Researcher: The target is Thioredoxin domain-containing protein, with this sequence: MKEIHELTSMDMVDSFIQQHNLTFLYVSRQECSVCHALLPKIRELLQPYPSIALGHIDANQVEEVASKFLIFTVPIMLVLVEQKEVVRADRFVRLDRLAEQLEQIYSSYA

The starting minibinder is: NFASRYGYSRRQFRRFKRVFRRLLRENGVTLREVRRHLRSSNLDGLLAGFTREQKRELRDAFAAAGFFRERSPFRAFKRFLREFLREEQ

Structure prediction before any mutation:
Amino acid sequence: MKEIHELTSMDMVDSFIQQHNLTFLYVSRQECSVCHALLPKIRELLQPYPSIALGHIDANQVEEVASKFLIFTVPIMLVLVEQKEVVRADRFVRLDRLAEQLEQIYSSYA
Amino acid sequence: NFASRYGYSRRQFRRFKRVFRRLLRENGVTLREVRRHLRSSNLDGLLAGFTREQKRELRDAFAAAGFFRERSPFRAFKRFLREFLREEQ
């Protein structure tokens, strides 16, 4: 199972995206059942990509994340390359399309 | 205290309220349901029936009103909902 880095402060979020060339941020809220149901599928999707670091952020705990990334609803999935957002997906994500995007990013930057 | 969000454009707040009220009507979301979701802090549930386009429209109005300038836009939206419910009753 893909390792999840729990990011519990904005400082941890900032450090995480600075320490990894390729990051996948999964932003949720505790009360969001869709978020809990989708996360296992995201972990599976990221299994082939050891150099993509998976970070999880609870927006109720790290309230600043909504301002930082302009997040209105959850779940939000952000793929960053060298601290730049290159992919943004929401609860309507097509996992096959996201997999294609991840493959293109990984082959270019890993 | 910071009534800084009341120092933003009255026009943009009025527009946001108008958009929000219309989207509630279009999705058949009652004020009782808004109150229920506010009490449970389940604001994503409040918007669950909205289409992608409706969520984008609401998000753009939310941004234009200045909510993303707040340290916690989520809390600012909850404060808005409390005032909205008071005004609509």

Modeller: All the structures and effects on binding described here are computed predictions, not laboratory measurements.

Researcher: What happens with F50I, in a loop of the binder?

Modeller: It ranks far lower than the starting design, which remains the baseline. Binder F50 only grazes target F92, yet with the smaller, branched isoleucine there is no reliable prediction of how the proteins meet. Such a light contact does not explain so large a drop.

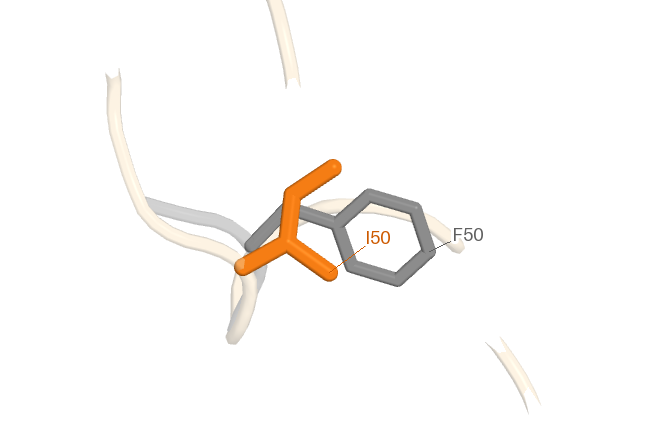
Binder change F50I, with the old side chain gray and the new one orange; target residues, blue in close-ups, are too distant to appear here. Throughout, dashed lines are the polar contacts of just the one model drawn; some don't hold up in repeat predictions, and the text doesn't count them.

Researcher: And R59P, in the binder's helix 5?

Modeller: That candidate ranks far lower. Binder R59 hydrogen-bonds to the backbone of target L70 and rests against target F72; with proline, the binder's placement becomes uncertain. Proline cannot donate that hydrogen bond and tends to disrupt helices, so either effect could contribute.

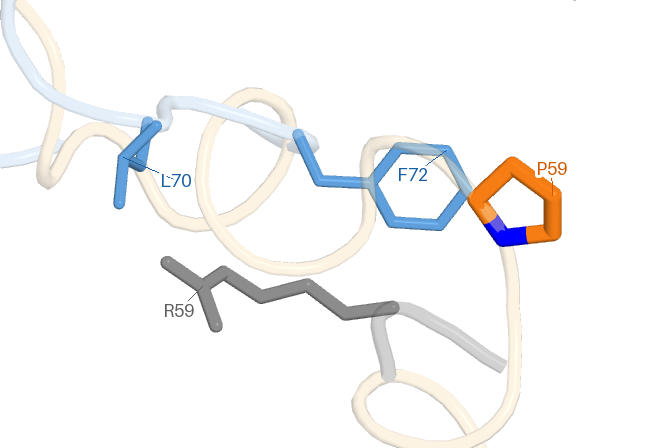
Binder change R59P, with target L70 and F72.

Researcher: How does N1S, at the binder's amino terminus, fare together with E33Q in helix 3?

Modeller: The pair ranks higher and becomes the baseline. Neither position touches the target consistently, before or after, so contacts leave the gain unexplained. Serine shortens a polar side chain and glutamine removes a negative charge, but neither change can be credited alone.

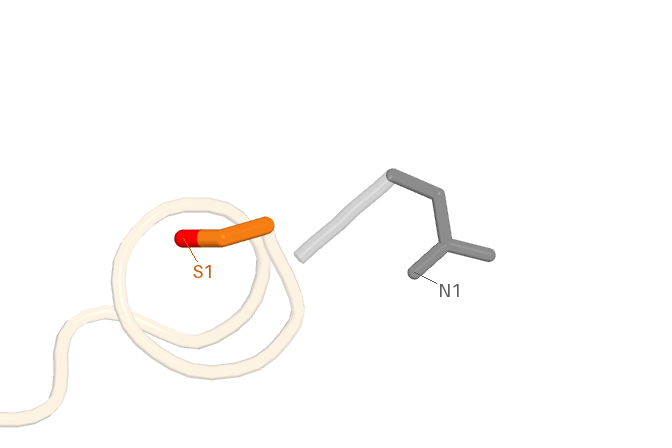
Binder change N1S, with no target residue near enough to show.

Researcher: What does R59E do on that baseline?

Modeller: It ranks much lower, and the complex is no longer predicted with confidence. Binder R59 lies near target R88, so an acid might seem a better match. But glutamate cannot donate the hydrogen bond to the backbone of target L70, which suggests that arginine's bonding and packing outweigh the repulsion.

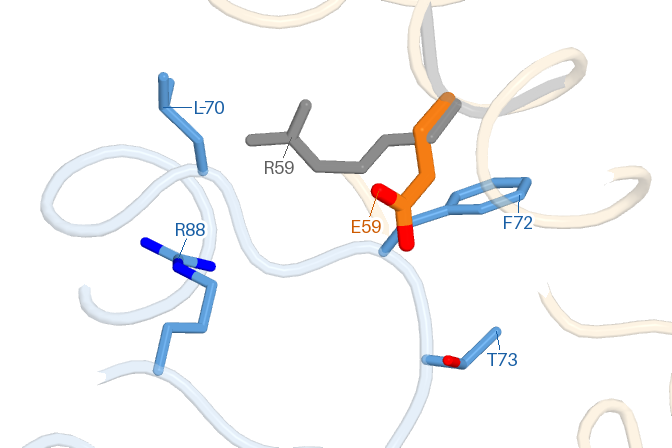
Binder change R59E, with target L70, F72, T73 and R88.

Researcher: What about R52I, earlier in the same helix?

Modeller: This ranks far below the baseline, where binder R52 lies against target F92. The isoleucine candidate has no dependable docking. A hydrophobic side chain is evidently not enough here; arginine's reach or its charged end may matter.

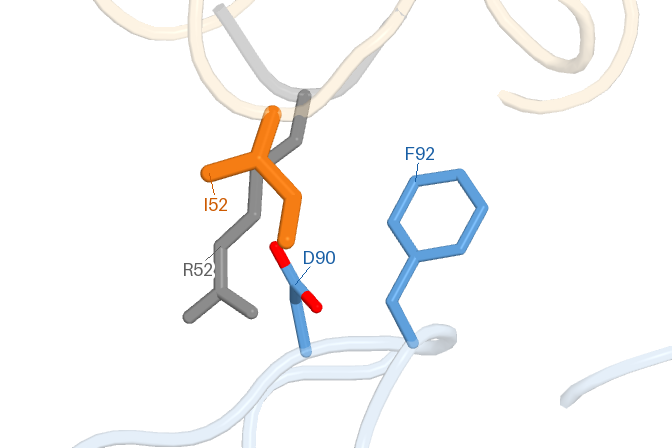
Binder change R52I, beside target D90 and F92.

Researcher: Suppose the binder takes S41G in a loop and P73R in helix 6.

Modeller: Together they rank far lower. Binder S41 just brushes target E31, while binder P73 fits against A66 and S67 in a target helix. With both replaced, no clear binding arrangement emerges. Glycine may loosen the loop, or arginine may crowd the spot that compact proline occupies, but the effects are not separated.

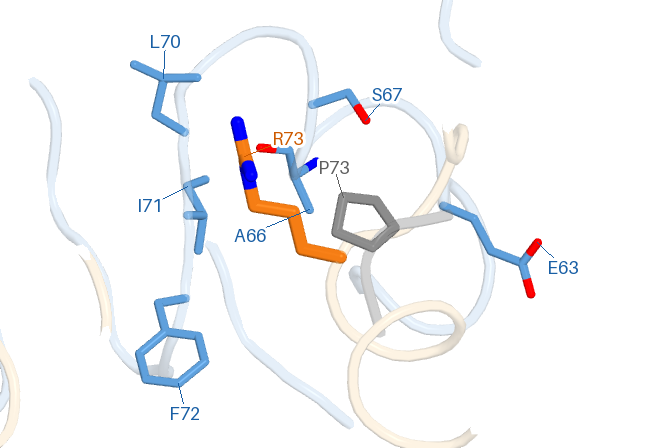
Binder change P73R, with target E63, A66, S67, L70, I71 and F72.

Researcher: And R59V combined with R71Y, in the loop before the binder's helix 6?

Modeller: The ranking is far lower, with no trustworthy placement. Binder R71 forms salt bridges with target E63 and E64, which neutral tyrosine cannot do. Valine, like proline and glutamate, lacks a side-chain donor for the backbone of target L70. Either loss could be responsible.

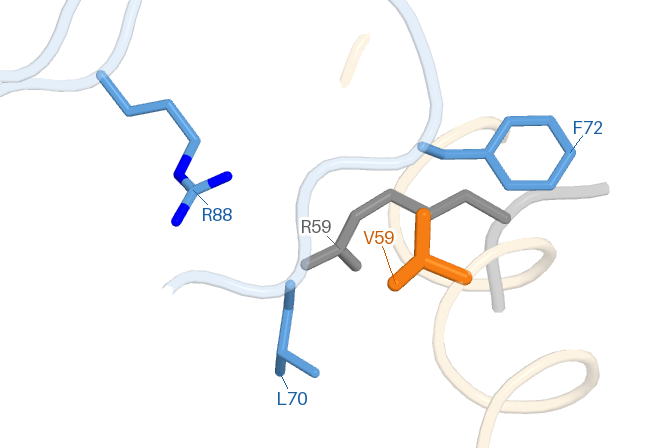
Binder change R59V, with target L70, F72 and R88.

Researcher: How does reversing a binder charge with R52E turn out?

Modeller: It also ranks far lower. Arginine's contact with target F92 gives way to an uncertain complex. In the starting design, binder R52 also forms a salt bridge with target D90, so glutamate may bring like charges together. Since isoleucine fares badly too, losing arginine itself is the simpler inference.

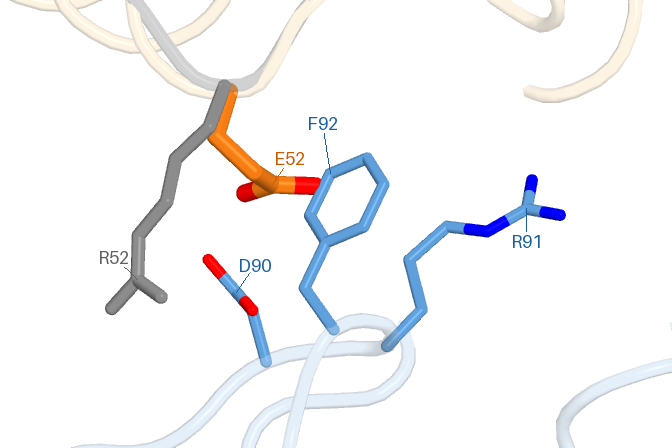
Binder change R52E, with target D90, R91 and F92.

Researcher: What comes of D44Y in the binder's helix 4, with F74I in helix 6?

Modeller: That pair ranks far lower. Binder D44 makes a salt bridge with target R29, hydrogen-bonds to the backbone of target V74, and touches target T73 and V74. Binder F74 lies among target R29, A59, A66, I71 and F72. The candidate cannot be placed reliably, perhaps because bulky tyrosine replaces a small acid, perhaps because isoleucine covers less surface than the ring.

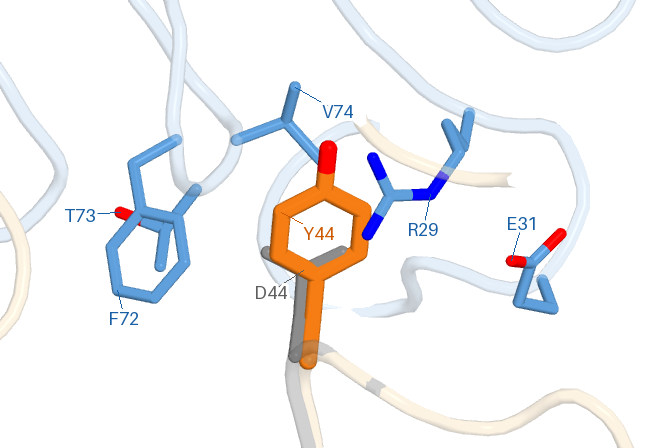
Binder change D44Y, with target R29, E31, F72, T73 and V74.

Researcher: What about K55L, in the binder's helix 5?

Modeller: It ranks far higher and joins N1S and E33Q in the baseline. Binder K55 holds a positive charge near target R91, whereas leucine packs against target F92. Binder L47 and F50 also gain backbone hydrogen bonds to target R91. In exchange, binder D44 loses contact with target T73, and binder F68 and E70 lose backbone hydrogen bonds to target S67. Replacing repulsion with hydrophobic packing probably lets the binder settle against this target loop, strengthening predicted binding.

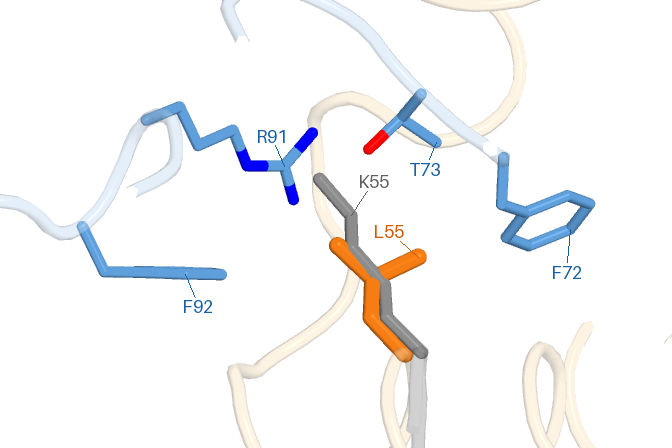
Binder change K55L, with target F72, T73, R91 and F92.

Researcher: From there, how do R52Y and F62L do, both in helix 5?

Modeller: They rank far below the new baseline. Tyrosine still meets target F92, and leucine still meets target F72. However, binder R59 loses its hydrogen bond to target L70 and its contact with target F72, while binder D44 approaches the like charge of target E31. Binder E70 regains its bond to target S67 and binder F77 reaches target F72, apparently without compensating. The interface seems to shift, and either change could cause that.

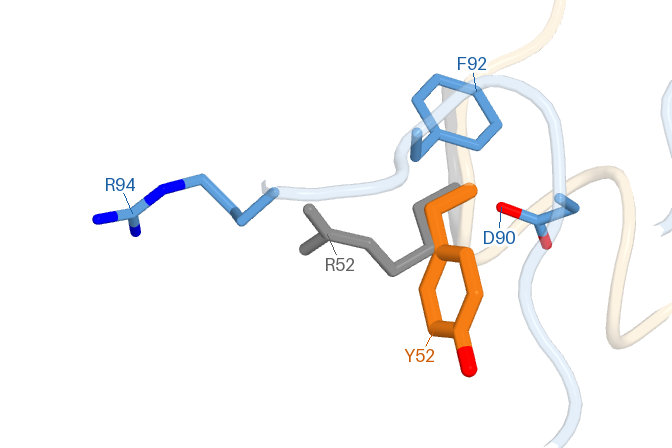
Binder change R52Y, with target D90, F92 and R94.

Researcher: What if F50I is paired with R79E, in the binder's helix 6?

Modeller: The ranking is about the same, so neither is kept. Binder position 50 bonds to target R91 through its backbone with either side chain, and position 79 has no lasting target contact in either form. Binder D44 picks up target T73, and binder L55 and F77 pick up target F72, without evident benefit.

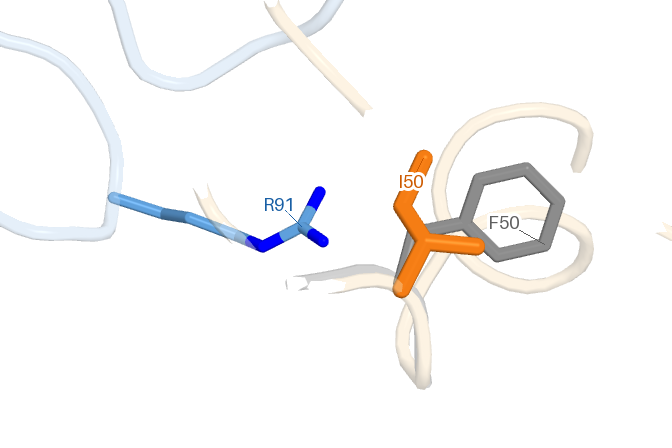
Binder change F50I from the pairing with R79E, beside target R91.

Researcher: And F50I with E70Q, another binder loop change?

Modeller: This candidate is roughly level with the baseline, which stays. The backbone bond from binder position 50 to target R91 survives, and glutamine at 70 skims target S67 just as glutamate does. The same extra contacts with target T73 and F72 appear, so more contacts need not mean a higher rank.

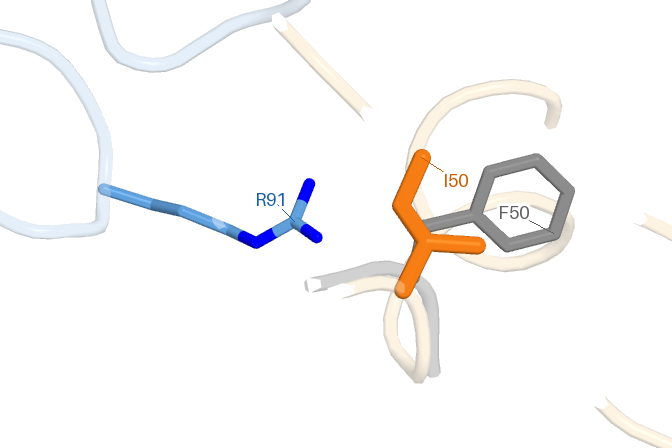
Binder change F50I from the pairing with E70Q, beside target R91.

Researcher: What does the binder change D44S do alone?

Modeller: It ranks lower. Aspartate's salt bridge with target R29 and hydrogen bond to the backbone of target V74 both disappear, leaving serine in faint contact with target C32 and V74. Being small and polar seems insufficient; the site probably favors the charge and reach of a carboxylate.

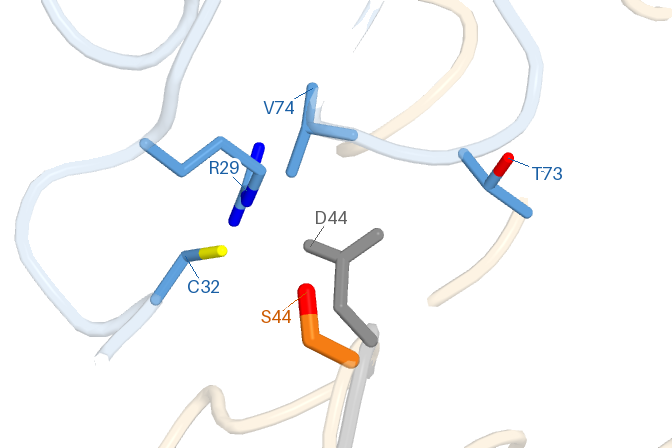
Binder change D44S, with target R29, C32, T73 and V74.

Researcher: How about D44L together with R71V?

Modeller: Those rank far lower. Leucine sits against target R29, C32, T73 and V74, but makes neither of aspartate's polar bonds. Valine only grazes target E63, E64 and S67, where arginine has a salt bridge with E63 and packs against E64. Binder R75 also stops packing against target E63. Hydrophobic contact appears a poor substitute for paired charges, though each change's share is unknown.

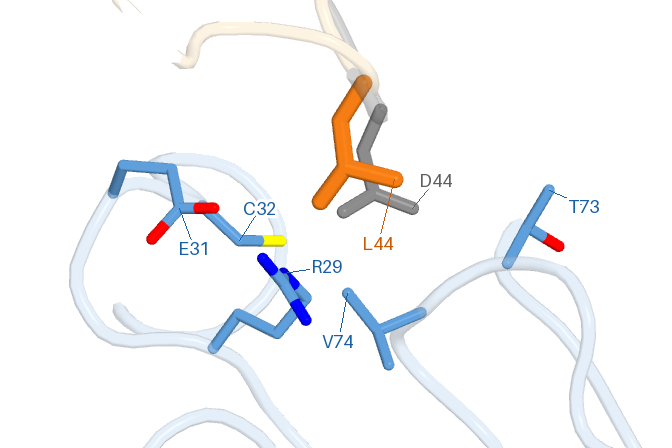
Binder change D44L, with target R29, E31, C32, T73 and V74.

Researcher: What follows from F2L, in the binder's helix 1, plus F50I?

Modeller: The rank hardly moves, and the baseline stands. Binder position 2 has no persistent target contact either way, and I50 keeps the backbone bond to target R91. Binder D44 adds contact with target T73, and binder L55 with target F72. F50I is thus tolerated in these pairings despite its large cost in the starting design, possibly because the interface with L55 depends less on that ring.

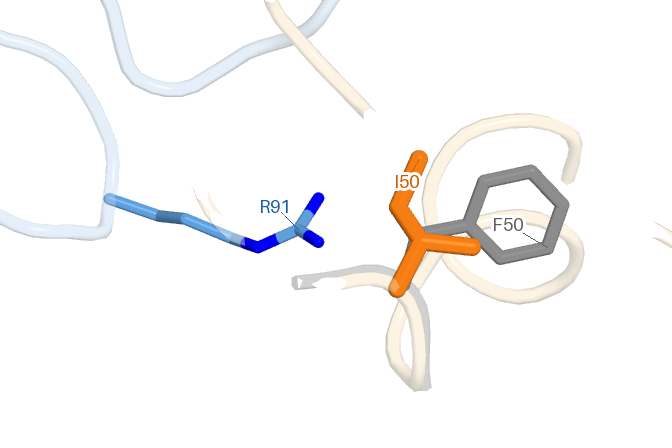
Binder change F50I from the pairing with F2L, beside target R91.

Researcher: And S41G with L47F, in the binder's helix 4?

Modeller: They rank about even with the baseline and are not carried forward. Glycine, like serine, brushes target E31. Phenylalanine keeps leucine's contact with target F72 and backbone bond to target R91, and also reaches target T73, while binder R75 loses its packing against target E63. There seems to be room for a ring. The tolerance of S41G also points toward P73R in the earlier drop, although the baseline differs.

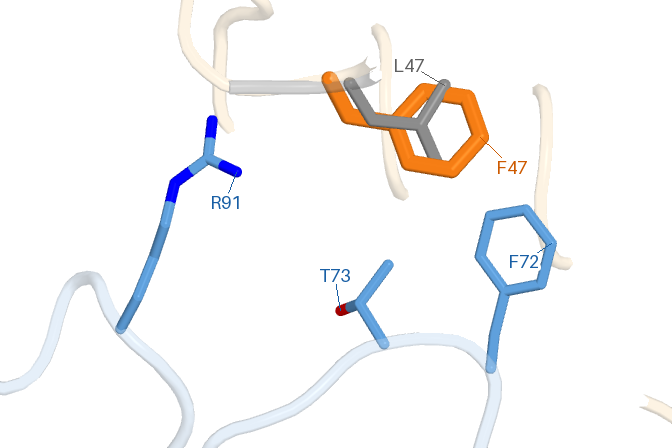
Binder change L47F, with target F72, T73 and R91.

Researcher: How does E70Q fare by itself?

Modeller: Its ranking is essentially unchanged, so the baseline holds. Either side chain makes only glancing contact with target S67, suggesting that this charge matters little. Binder R59 loses its hydrogen bond to target L70 but also moves clear of target R88, so that bond alone may not explain arginine's value.

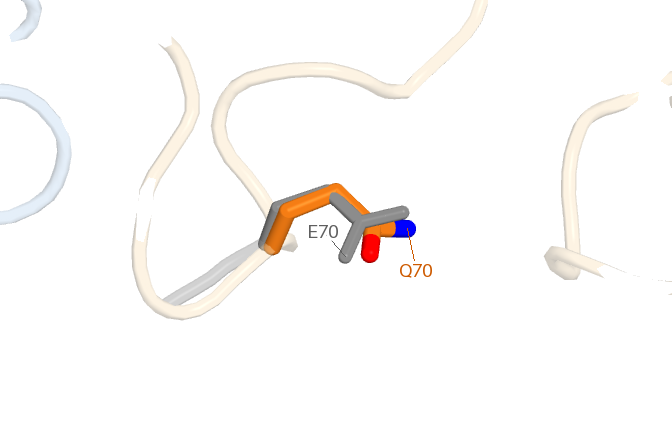
Binder change E70Q, with no target residue within drawing distance.

Researcher: Which design is best overall?

Modeller: The one carrying N1S, E33Q and K55L, which ranks far higher than the start and has a confidently predicted interface. Its sequence is: SFASRYGYSRRQFRRFKRVFRRLLRENGVTLRQVRRHLRSSNLDGLLAGFTREQLRELRDAFAAAGFFRERSPFRAFKRFLREFLREEQ

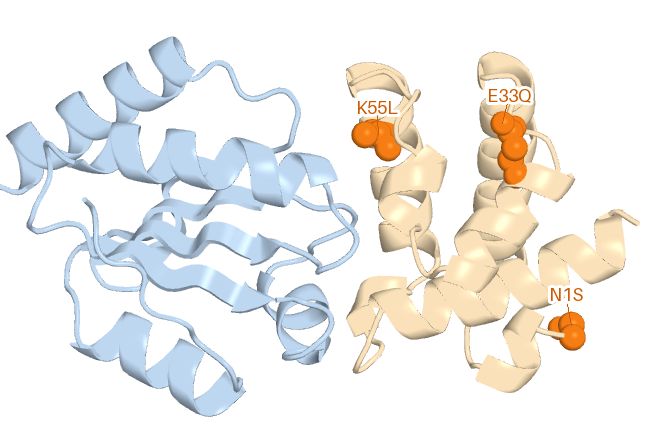
The whole final complex, with the target pale blue, the binder pale orange, and the side chains from N1S, E33Q and K55L as orange spheres.

Researcher: So what does this target want from a binder?

Modeller: The predictions favor hydrophobic cover for the target's aromatic loop residues. Binder L47, L58, F62 and F68 gather around target F72, while binder L55 and R52 meet target F92. Leucine in place of lysine at binder position 55 is the clearest gain, alongside backbone hydrogen bonds from binder positions 47, 48 and 50 to target R91.

Around that patch, they favor particular charged side chains on the binder: aspartate at 44 for target R29 and the V74 backbone, and arginine at 52 and 59. Binder R71 and R75 pair with target E63, compact P73 fits the target helix, and F74 leans on target R29, though no single change isolates their value.

The predictions argue against a positive charge at binder position 55, giving up the acid at 44, or replacing the arginines at 52 and 59, even with an acid that looks complementary. Binder position 70 accepts glutamine, and with L55 present, positions 47 and 50 appear to accept phenylalanine and isoleucine respectively, with no expected gain in binding.